# Working a nanobody onto an ATP-cone domain

The target is an ATP-cone domain-containing protein, and the binder is a nanobody of 125 residues.

Target sequence: MPKTVIKKDGRKEPFIKEKIVVSAVKSGASVEVARDIAEKIEEHPKDEIKTLWIRKQVSDELKLHNPDWLKRWYSYDKNVKRLHKYGY

Starting nanobody: QVQLVESGGGLVQTGGSLRLSCAASGRTFRLRIMGWFRQAPGKEREFVSSIMWIEGSTFYANSVKGRFTISRDNAKNTVYLQMNSLKAEDTAVYYCAASKYYSSSYYEEEEYQYWGQGTQVTVSS

Structure prediction before any mutation:
């Protein structure tokens, strides 16, 4: 079960499943789909997981369900991320 | 909460063909990669082939490229391994494996959470 997320620059922060749920919902996913994505990632056996791995899992899952969700994901990543981080 | 069941193994002569099937049941909507590994007597289990469950991209070990073809039928939750031009070196127990995560390390056993019981393939002269 993940406890720590390793950022691209090597910094560590707590794993917070709700960051994944919020990120997916803001991209257009239903709460049900967002929770399933987050639960699957939470089931990972390692204590430490990389932000880039989480982002890859989320973006691939969003694309699978609806390509427009992926487009909104990238739009938020480009335009909103420097102001406030609600996800990974 | 995924079960994998292999079928289609057997005895075949060198140069012959076999088709293996692996049926998945349970929470199959979470599956992302399916693949085949094999273990010959006295050897470590090795990667044979994998398919990205949804996207359909396929990958092969060098020893089987051009002879084996992996395919899938998502409606039946089944993956297939068509094995042509079989050689004695292909004699092994073949295992179906599945991962619920996307991974670029699809050739590593550790990336797979679900495994079948194995099916014997024996290639004789």

Each chain is numbered sequentially. Everything here, structures and outcomes alike, is computed rather than measured: binding is a model's prediction from the modelled interface.

The site on the target is mostly helical and strongly charged. Asp36, Glu39 and Glu43 form an acidic group around Lys40, with His44 in a loop beside them. Trp53, Lys56, Gln57, Asp60, Glu61, Lys63 and Leu64 complete the surface. In the starting model, the binder's CDR1 arginines (27, 30 and 32) pair with target acids, Ile54 in CDR2 touches Leu64, and Lys100, Tyr101 and Tyr102 in CDR3 cover the middle. Each design below alters the parent, meaning the best design so far.

## 1. R32M, I54T, Y102D

This design combined a CDR1, a CDR2 and a CDR3 replacement. Computed binding went down, and the parent stayed. Arg32 had paired with the target's Glu61; Met32 only touched that area. Thr54 still reached Leu64, and Asp102 paired with Lys56 but sat close to Asp60. The binding pose also shifted, costing Arg27 and Arg30 their salt bridges to Asp36. Lost charge pairing probably outweighed the new contacts.

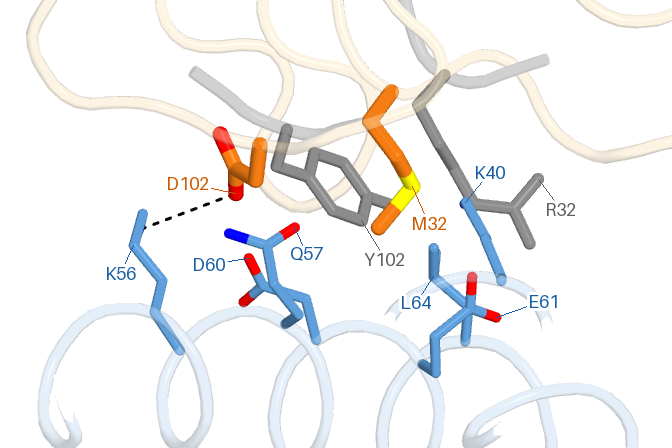
Close-up of Y102D and R32M near target Lys56, Asp60, Glu61 and Leu64, with the old side chains gray, the new ones orange and the target's residues blue. The close-ups each come from a single predicted structure, whose polar contacts are dashed; a bond that most other predictions lack is treated as absent in the text.

## 2. W53R, Y101S, E108S

Here one CDR2 and two CDR3 residues changed together. Predicted binding was reduced sharply, so the parent was kept. The binder's Trp53 and Glu108 had made no lasting contact with the target. Tyr101 had: its side chain hydrogen-bonded to the backbone of Lys40 and His44 and lay against both, and against the target's Trp53. The model could not place this variant reliably, but serine is too small to fill a tyrosine's space, which may be part of the reason.

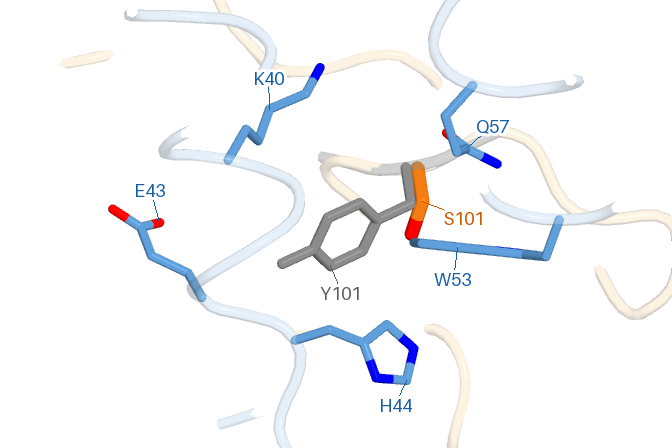
Close-up of Y101S laid onto the earlier design's pose, near target Lys40, His44 and Trp53.

## 3. R27L, R32L, K100D

Two CDR1 arginines became leucines, and a CDR3 lysine became an aspartate. Computed binding fell a long way; the parent was unchanged. In the parent, Arg27 paired with Asp36, Arg32 with Glu61, and Lys100 with Glu43. With no dependable model of the variant, the new contacts are unknown. Still, the set removed three positive charges facing target acids and added a negative one, a likely source of trouble.

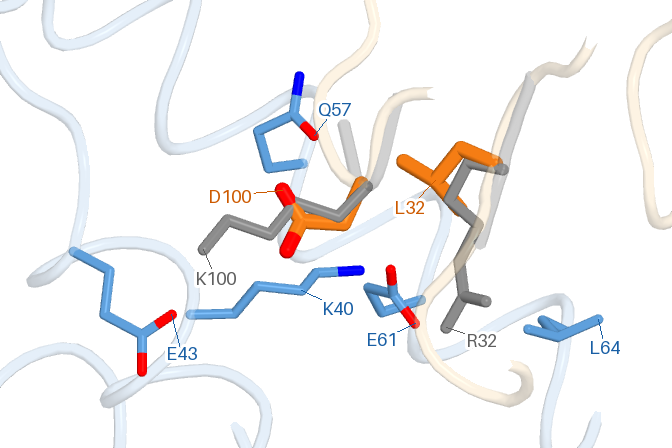
Close-up of K100D and R32L laid onto the earlier design's pose, near target Lys40, Glu43 and Glu61.

## 4. R30K, Y101R, E108P

This design paired a conservative CDR1 replacement with two CDR3 changes. Predicted binding was again much reduced, and the parent stood. Arg30 had bridged Asp36, Glu39 and Glu43, while Tyr101 covered Lys40, His44 and the target's Trp53. The variant's placement was too uncertain to read. One plausible problem is Arg101, which brings positive charge close to Lys40 in place of an aromatic ring.

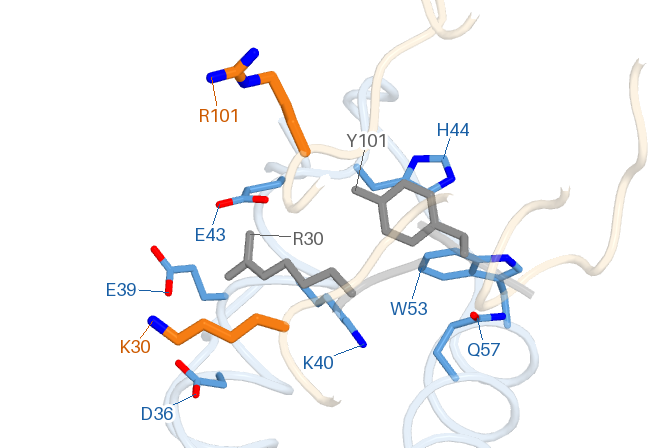
Close-up of R30K and Y101R near target Asp36, Glu39, Lys40, Glu43 and His44.

## 5. R27T, R32Y, Y101W

Two CDR1 arginines were replaced, along with the central CDR3 tyrosine. The model put binding far below the parent, which was retained. Arg27 and Arg32 had been paired with Asp36 and Glu61, and neither threonine nor tyrosine carries the charge to do that. Trp101 keeps an aromatic character but is bulkier. No trustworthy interface emerged, so the loss of charge is only a reasonable guess.

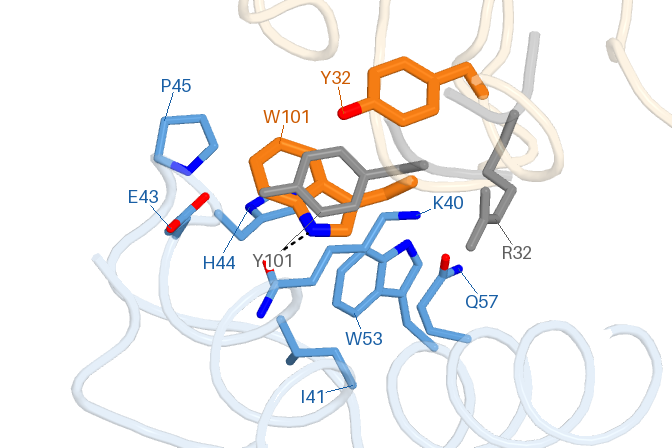
Close-up of Y101W and R32Y near target Lys40, His44, Trp53 and Gln57.

## 6. I33E, M52T, I54L

One CDR1 and two CDR2 residues changed. Predicted binding improved, and this design became the new parent. Ile54 had touched only Leu64; Leu54 reached Asp60, Lys63 and Leu64. Nearby, Arg32 gained contact with Leu64, and Glu55 paired with Lys63, although Arg27 lost its bridge to Asp36. The broader greasy contact at 54 may have helped. Positions 33 and 52 touched nothing on the target before or after, so their share is unclear.

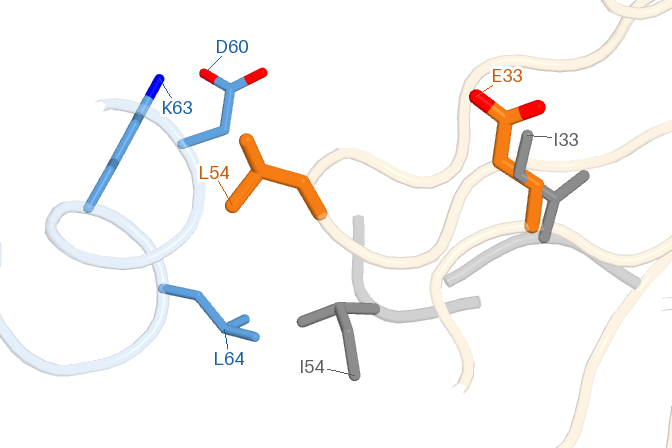
Close-up of I54L and I33E near target Asp60, Lys63 and Leu64.

## 7. E55S, S57A, S99A

Two CDR2 residues and one at the start of CDR3 were trimmed to small side chains. Computed binding dropped steeply, leaving the parent in place. Only Glu55 had a direct role, its salt bridge with Lys63, which serine cannot make. Ser57 and Ser99 had no lasting contact. With the variant's placement unresolved, the contacts do not show which replacement did the damage.

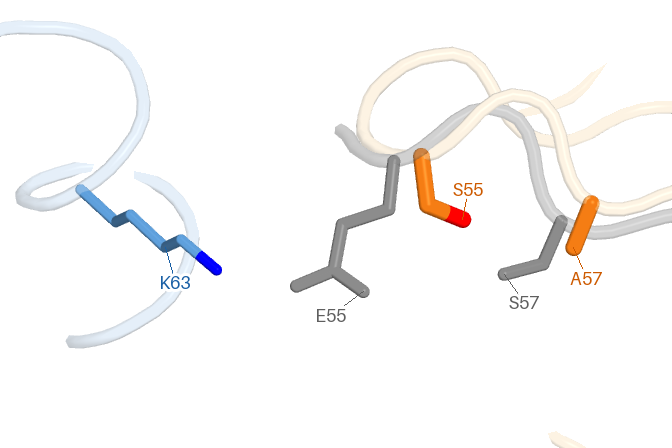
Close-up of E55S and S57A near target Lys63.

## 8. F29D, E55S, S57A

The same two CDR2 replacements returned, now with F29D in CDR1 and Ser99 left alone. This time computed binding went up, and all three were carried forward. The Glu55–Lys63 salt bridge was gone, so it was evidently dispensable in this setting. Asp29 sat near the target's Asp36, normally an unfavorable pairing. Meanwhile Arg30's backbone hydrogen-bonded to Lys40, and Tyr102 hydrogen-bonded to Glu61. These gains may account for the rise, but the contacts do not settle it.

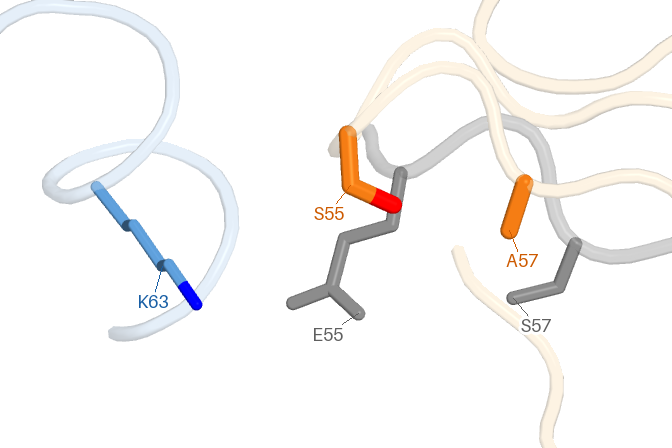
Close-up of E55S and S57A near target Lys63.

## 9. Y101D

A single CDR3 replacement was made. Predicted binding was reduced drastically, and the parent remained. Tyr101 now touched Gln57 as well as Lys40, His44 and Trp53 of the target, and kept its side-chain hydrogen bonds to the backbone of Lys40 and His44. Though the variant had no reliable placement, the change stood alone, so the fall belongs to it. Aspartate is small and has no ring to cover that surface.

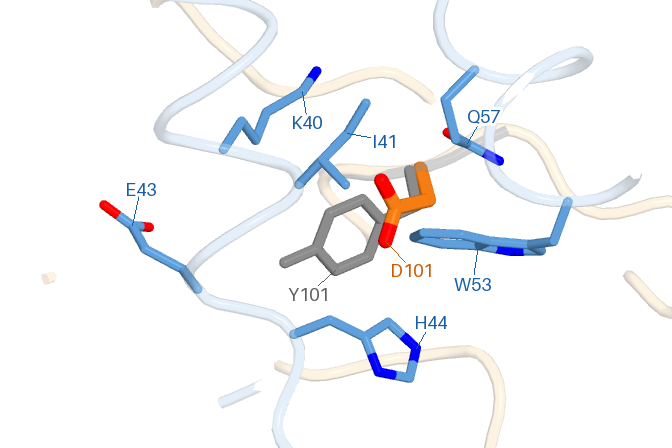
Close-up of Y101D laid onto the earlier design's pose, near target Lys40, His44, Trp53 and Gln57.

## 10. R30S, Y101L, Y102F

One CDR1 arginine and two neighboring CDR3 tyrosines changed. Computed binding was far lower, and the parent stayed. Ser30 kept only the backbone hydrogen bond to Lys40, losing all three salt bridges. Leu101 still covered the same surface but without the hydrogen bonds. Phe102 kept its backbone bond to Gln57 and lost the side-chain one to Glu61. The missing charge at 30 is a likely contributor, though the three effects cannot be separated here.

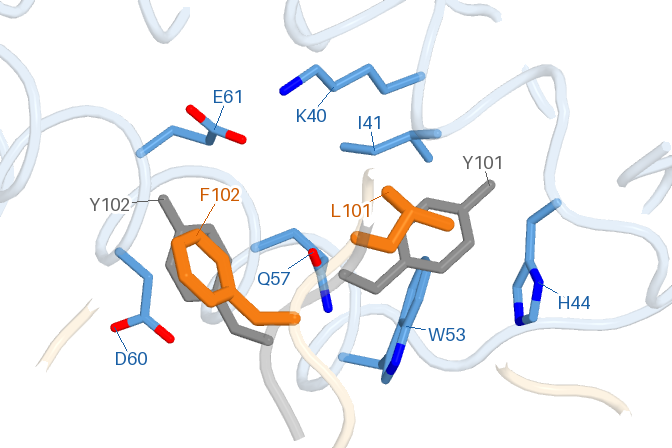
Close-up of Y101L and Y102F near target Lys40, His44, Trp53, Gln57 and Glu61.

## 11. R30K, T52Y, Y101R

This design joined replacements in all three loops. Predicted binding fell heavily, so nothing was carried forward. Thr52 had no contact to lose, whereas Arg30 and Tyr101 both sat at the heart of the interface. The model gave no dependable arrangement. As before, a positive side chain at 101 near Lys40 is a reasonable suspect.

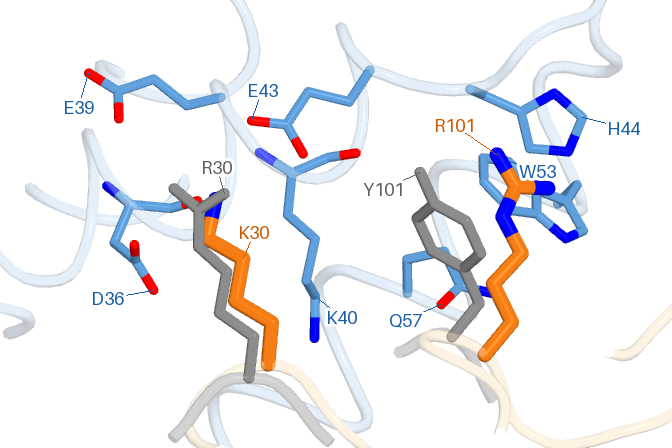
Close-up of Y101R and R30K laid onto the earlier design's pose, near target Asp36, Glu39, Lys40, Glu43 and His44.

## 12. R30D, L54M, Y101F

Again one residue changed in each loop. The outcome was a large drop in computed binding, and the parent held. Phe101 covered the same target residues as tyrosine but lost the hydrogen bonds to Lys40 and His44. Met54 no longer touched Leu64. Asp30 kept its backbone bond to Lys40, but its salt bridges were gone. Placing a negative charge among Asp36, Glu39 and Glu43 probably hurt.

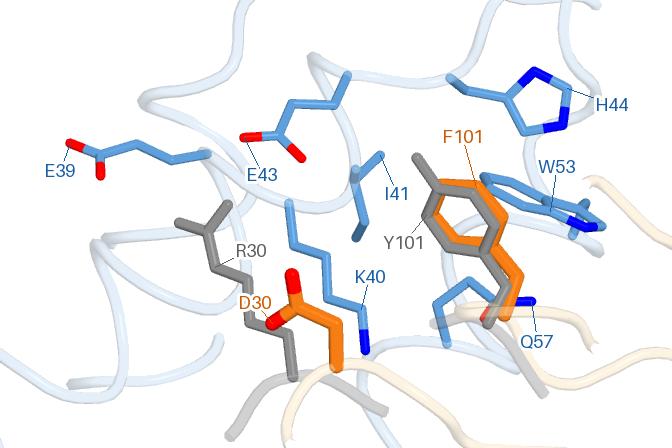
Close-up of Y101F and R30D near target Glu39, Lys40, Glu43, His44 and Trp53.

## 13. R32Y, L54P, K100T

Two charged residues and the CDR2 leucine were replaced. Predicted binding was strongly reduced; the parent was untouched. Arg32 had paired with Glu61, Lys100 with Glu43, and Leu54 had rested against Asp60, Lys63 and Leu64. The variant could not be modelled dependably, but two of its replacements removed positive charge opposite acids, which may explain some of the loss.

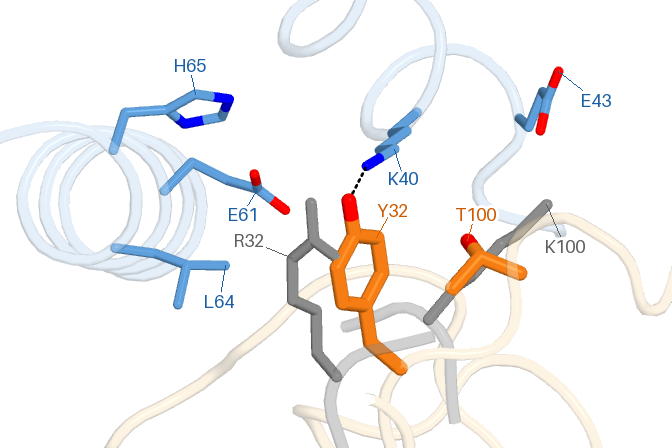
Close-up of R32Y and K100T near target Lys40, Glu43, Glu61 and Leu64.

## 14. Y102F

This was a lone CDR3 replacement, removing one hydroxyl. Computed binding rose, and Phe102 joined the parent. The backbone hydrogen bond to Gln57 survived, as did contact with Asp60 and Glu61, while the side-chain hydrogen bond to Glu61 disappeared. Arg32 now lay against Glu61 in addition to pairing with it. A less polar ring seems to suit this spot, though a simple tally of hydrogen bonds would not have suggested so.

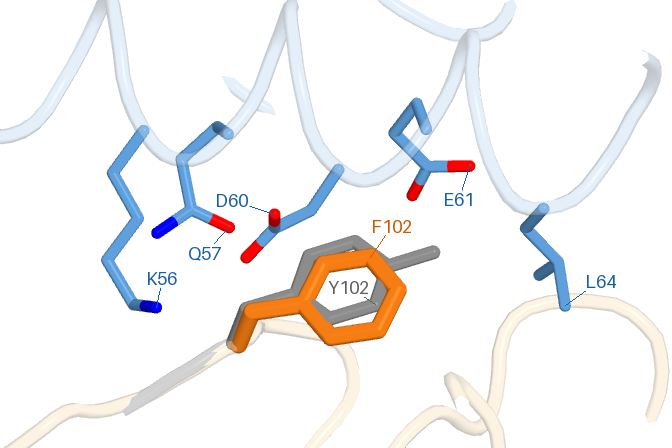
Close-up of Y102F near target Gln57, Asp60, Glu61 and Leu64.

## 15. L54D, K100N, Y101N

Three contact residues became small polar or acidic ones. Predicted binding was cut severely, and the parent was kept. Asp54 had only a marginal touch on Leu64, Asn100 lost the salt bridge to Glu43, and Asn101 held some hydrogen bonds but covered less surface. CDR3 glutamates 108 and 111 found new salt bridges with the target's Lys46. Those apparently did not repay the lost central contact.

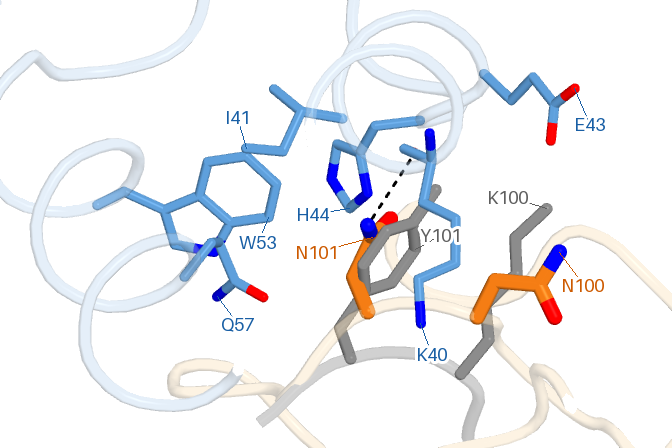
Close-up of Y101N and K100N near target Lys40, Glu43, His44 and Trp53.

## 16. R30K

Only the CDR1 arginine changed, and its positive charge was preserved. Computed binding still went down, and Arg30 was retained. Lys30 kept Glu43, the contact with Lys40 and the backbone hydrogen bond, but not the salt bridges to Asp36 and Glu39. Arg27's bridge to Asp36 vanished too. Lysine's charged group is smaller than arginine's, perhaps too small to serve several acids at once.

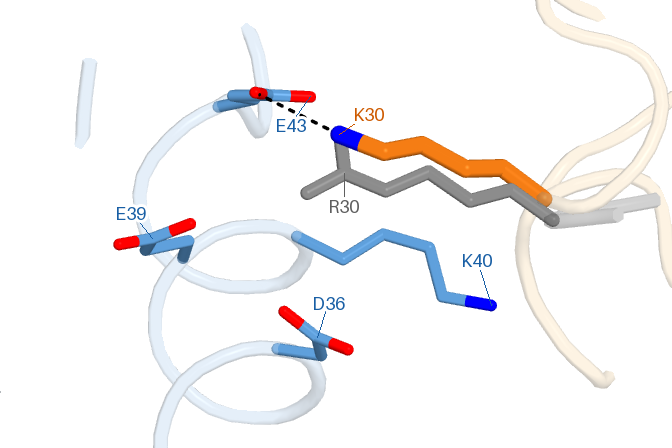
Close-up of R30K near target Asp36, Glu39, Lys40 and Glu43.

## 17. T52M, F102Y, S104D

This design restored tyrosine at 102 and altered one residue in CDR2 and another in CDR3. Predicted binding was reduced, so the parent stayed. Tyr102 regained its hydrogen bond to Glu61, and Asp104 formed a salt bridge with Lys56, yet neither brought a net gain. Met52 touched nothing. The result agrees with a preference for phenylalanine at 102, but the other two replacements blur the comparison.

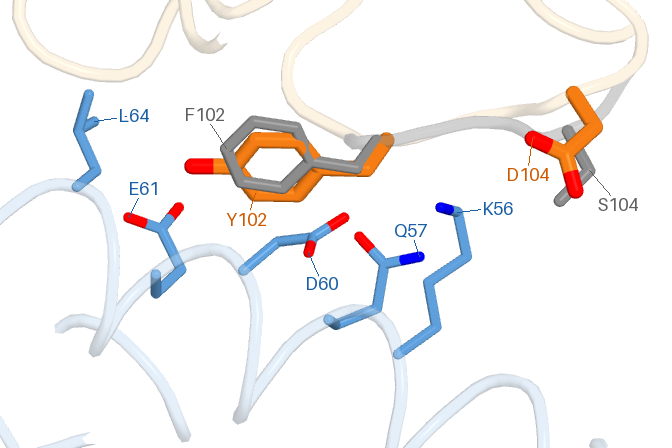
Close-up of F102Y and S104D near target Lys56, Gln57, Asp60 and Glu61.

## 18. R30Y, W53M, L54P

One CDR1 residue and two adjacent CDR2 residues were replaced. Computed binding went down by a wide margin, and the parent was retained. Tyr30 still met Lys40 but had no charge for the three acids. Pro54 kept Leu64 and lost Asp60 and Lys63. The binder's Trp53 had made only marginal contact, and Met53 made none. The uncharged residue at 30 is a probable cause, not a proven one.

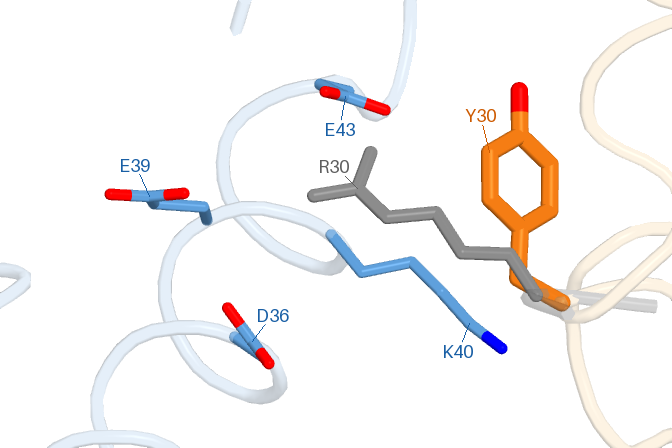
Close-up of R30Y near target Asp36, Glu39, Lys40 and Glu43.

## 19. L54F, K100R, Y101I

The last design changed one CDR2 and two CDR3 residues. Predicted binding was much reduced, and the parent stood. Arg100 preserved the positive charge and Phe54 the greasy character, but Ile101 had neither the ring nor the hydroxyl of tyrosine. That may be the weak point, although no reliable placement was available to confirm it.

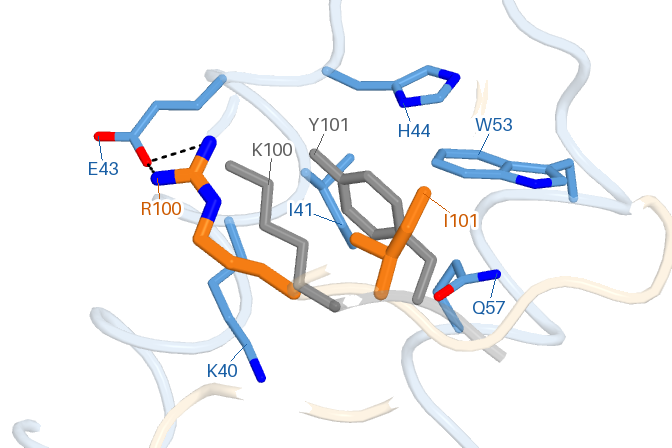
Close-up of Y101I and K100R near target Lys40, Glu43, His44 and Trp53.

## The final design

The best design overall was the one reached with Y102F. It carries F29D, I33E, M52T, I54L, E55S, S57A and Y102F, and its computed binding is far better than the starting nanobody's.

Final nanobody: QVQLVESGGGLVQTGGSLRLSCAASGRTDRLREMGWFRQAPGKEREFVSSITWLSGATFYANSVKGRFTISRDNAKNTVYLQMNSLKAEDTAVYYCAASKYFSSSYYEEEEYQYWGQGTQVTVSS

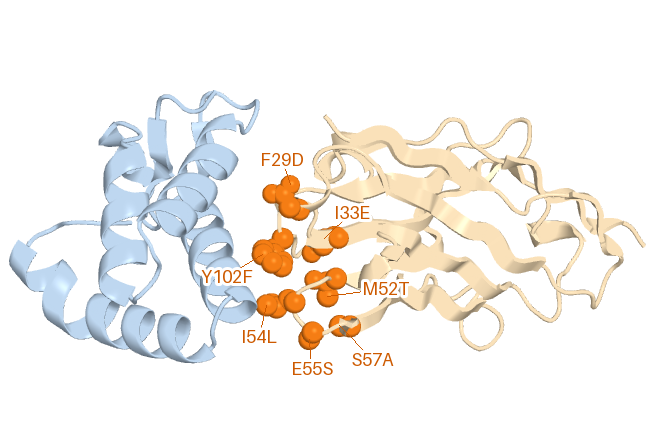
The whole final complex, with the target pale blue, the binder pale orange and the side chains that differ from the start shown as orange spheres.

## What this target wants from a binder

The predictions favor a tyrosine at 101, set against Lys40, His44, Trp53 and Gln57 of the target. Every replacement tried there, whether small, charged, greasy or aromatic, came with a large drop, though only Y101D was tested alone.

They also favor arginine at 30, facing Asp36, Glu39 and Glu43. Lysine alone was worse, and serine, aspartate and tyrosine appeared only in designs that did much worse. Positive charge at 27, 32 and 100, opposite Asp36, Glu61 and Glu43, looks worth keeping, but those positions were never changed singly. Even K100R sat in a losing combination.

At 102, phenylalanine is preferred to tyrosine, as the single replacement shows. At 54, leucine looks best for reaching Asp60, Lys63 and Leu64, with the caution that it was always tested in company.

What to avoid is chiefly the loss of positive charge opposite the acidic patch, and anything but tyrosine at 101. Added polar contacts are no guarantee: new salt bridges to Lys46 or Lys56 came in designs predicted to bind less well, and the one from Glu55 to Lys63 could be given up. Nor is every acid near the patch ruled out, since Asp29 belongs to the best design.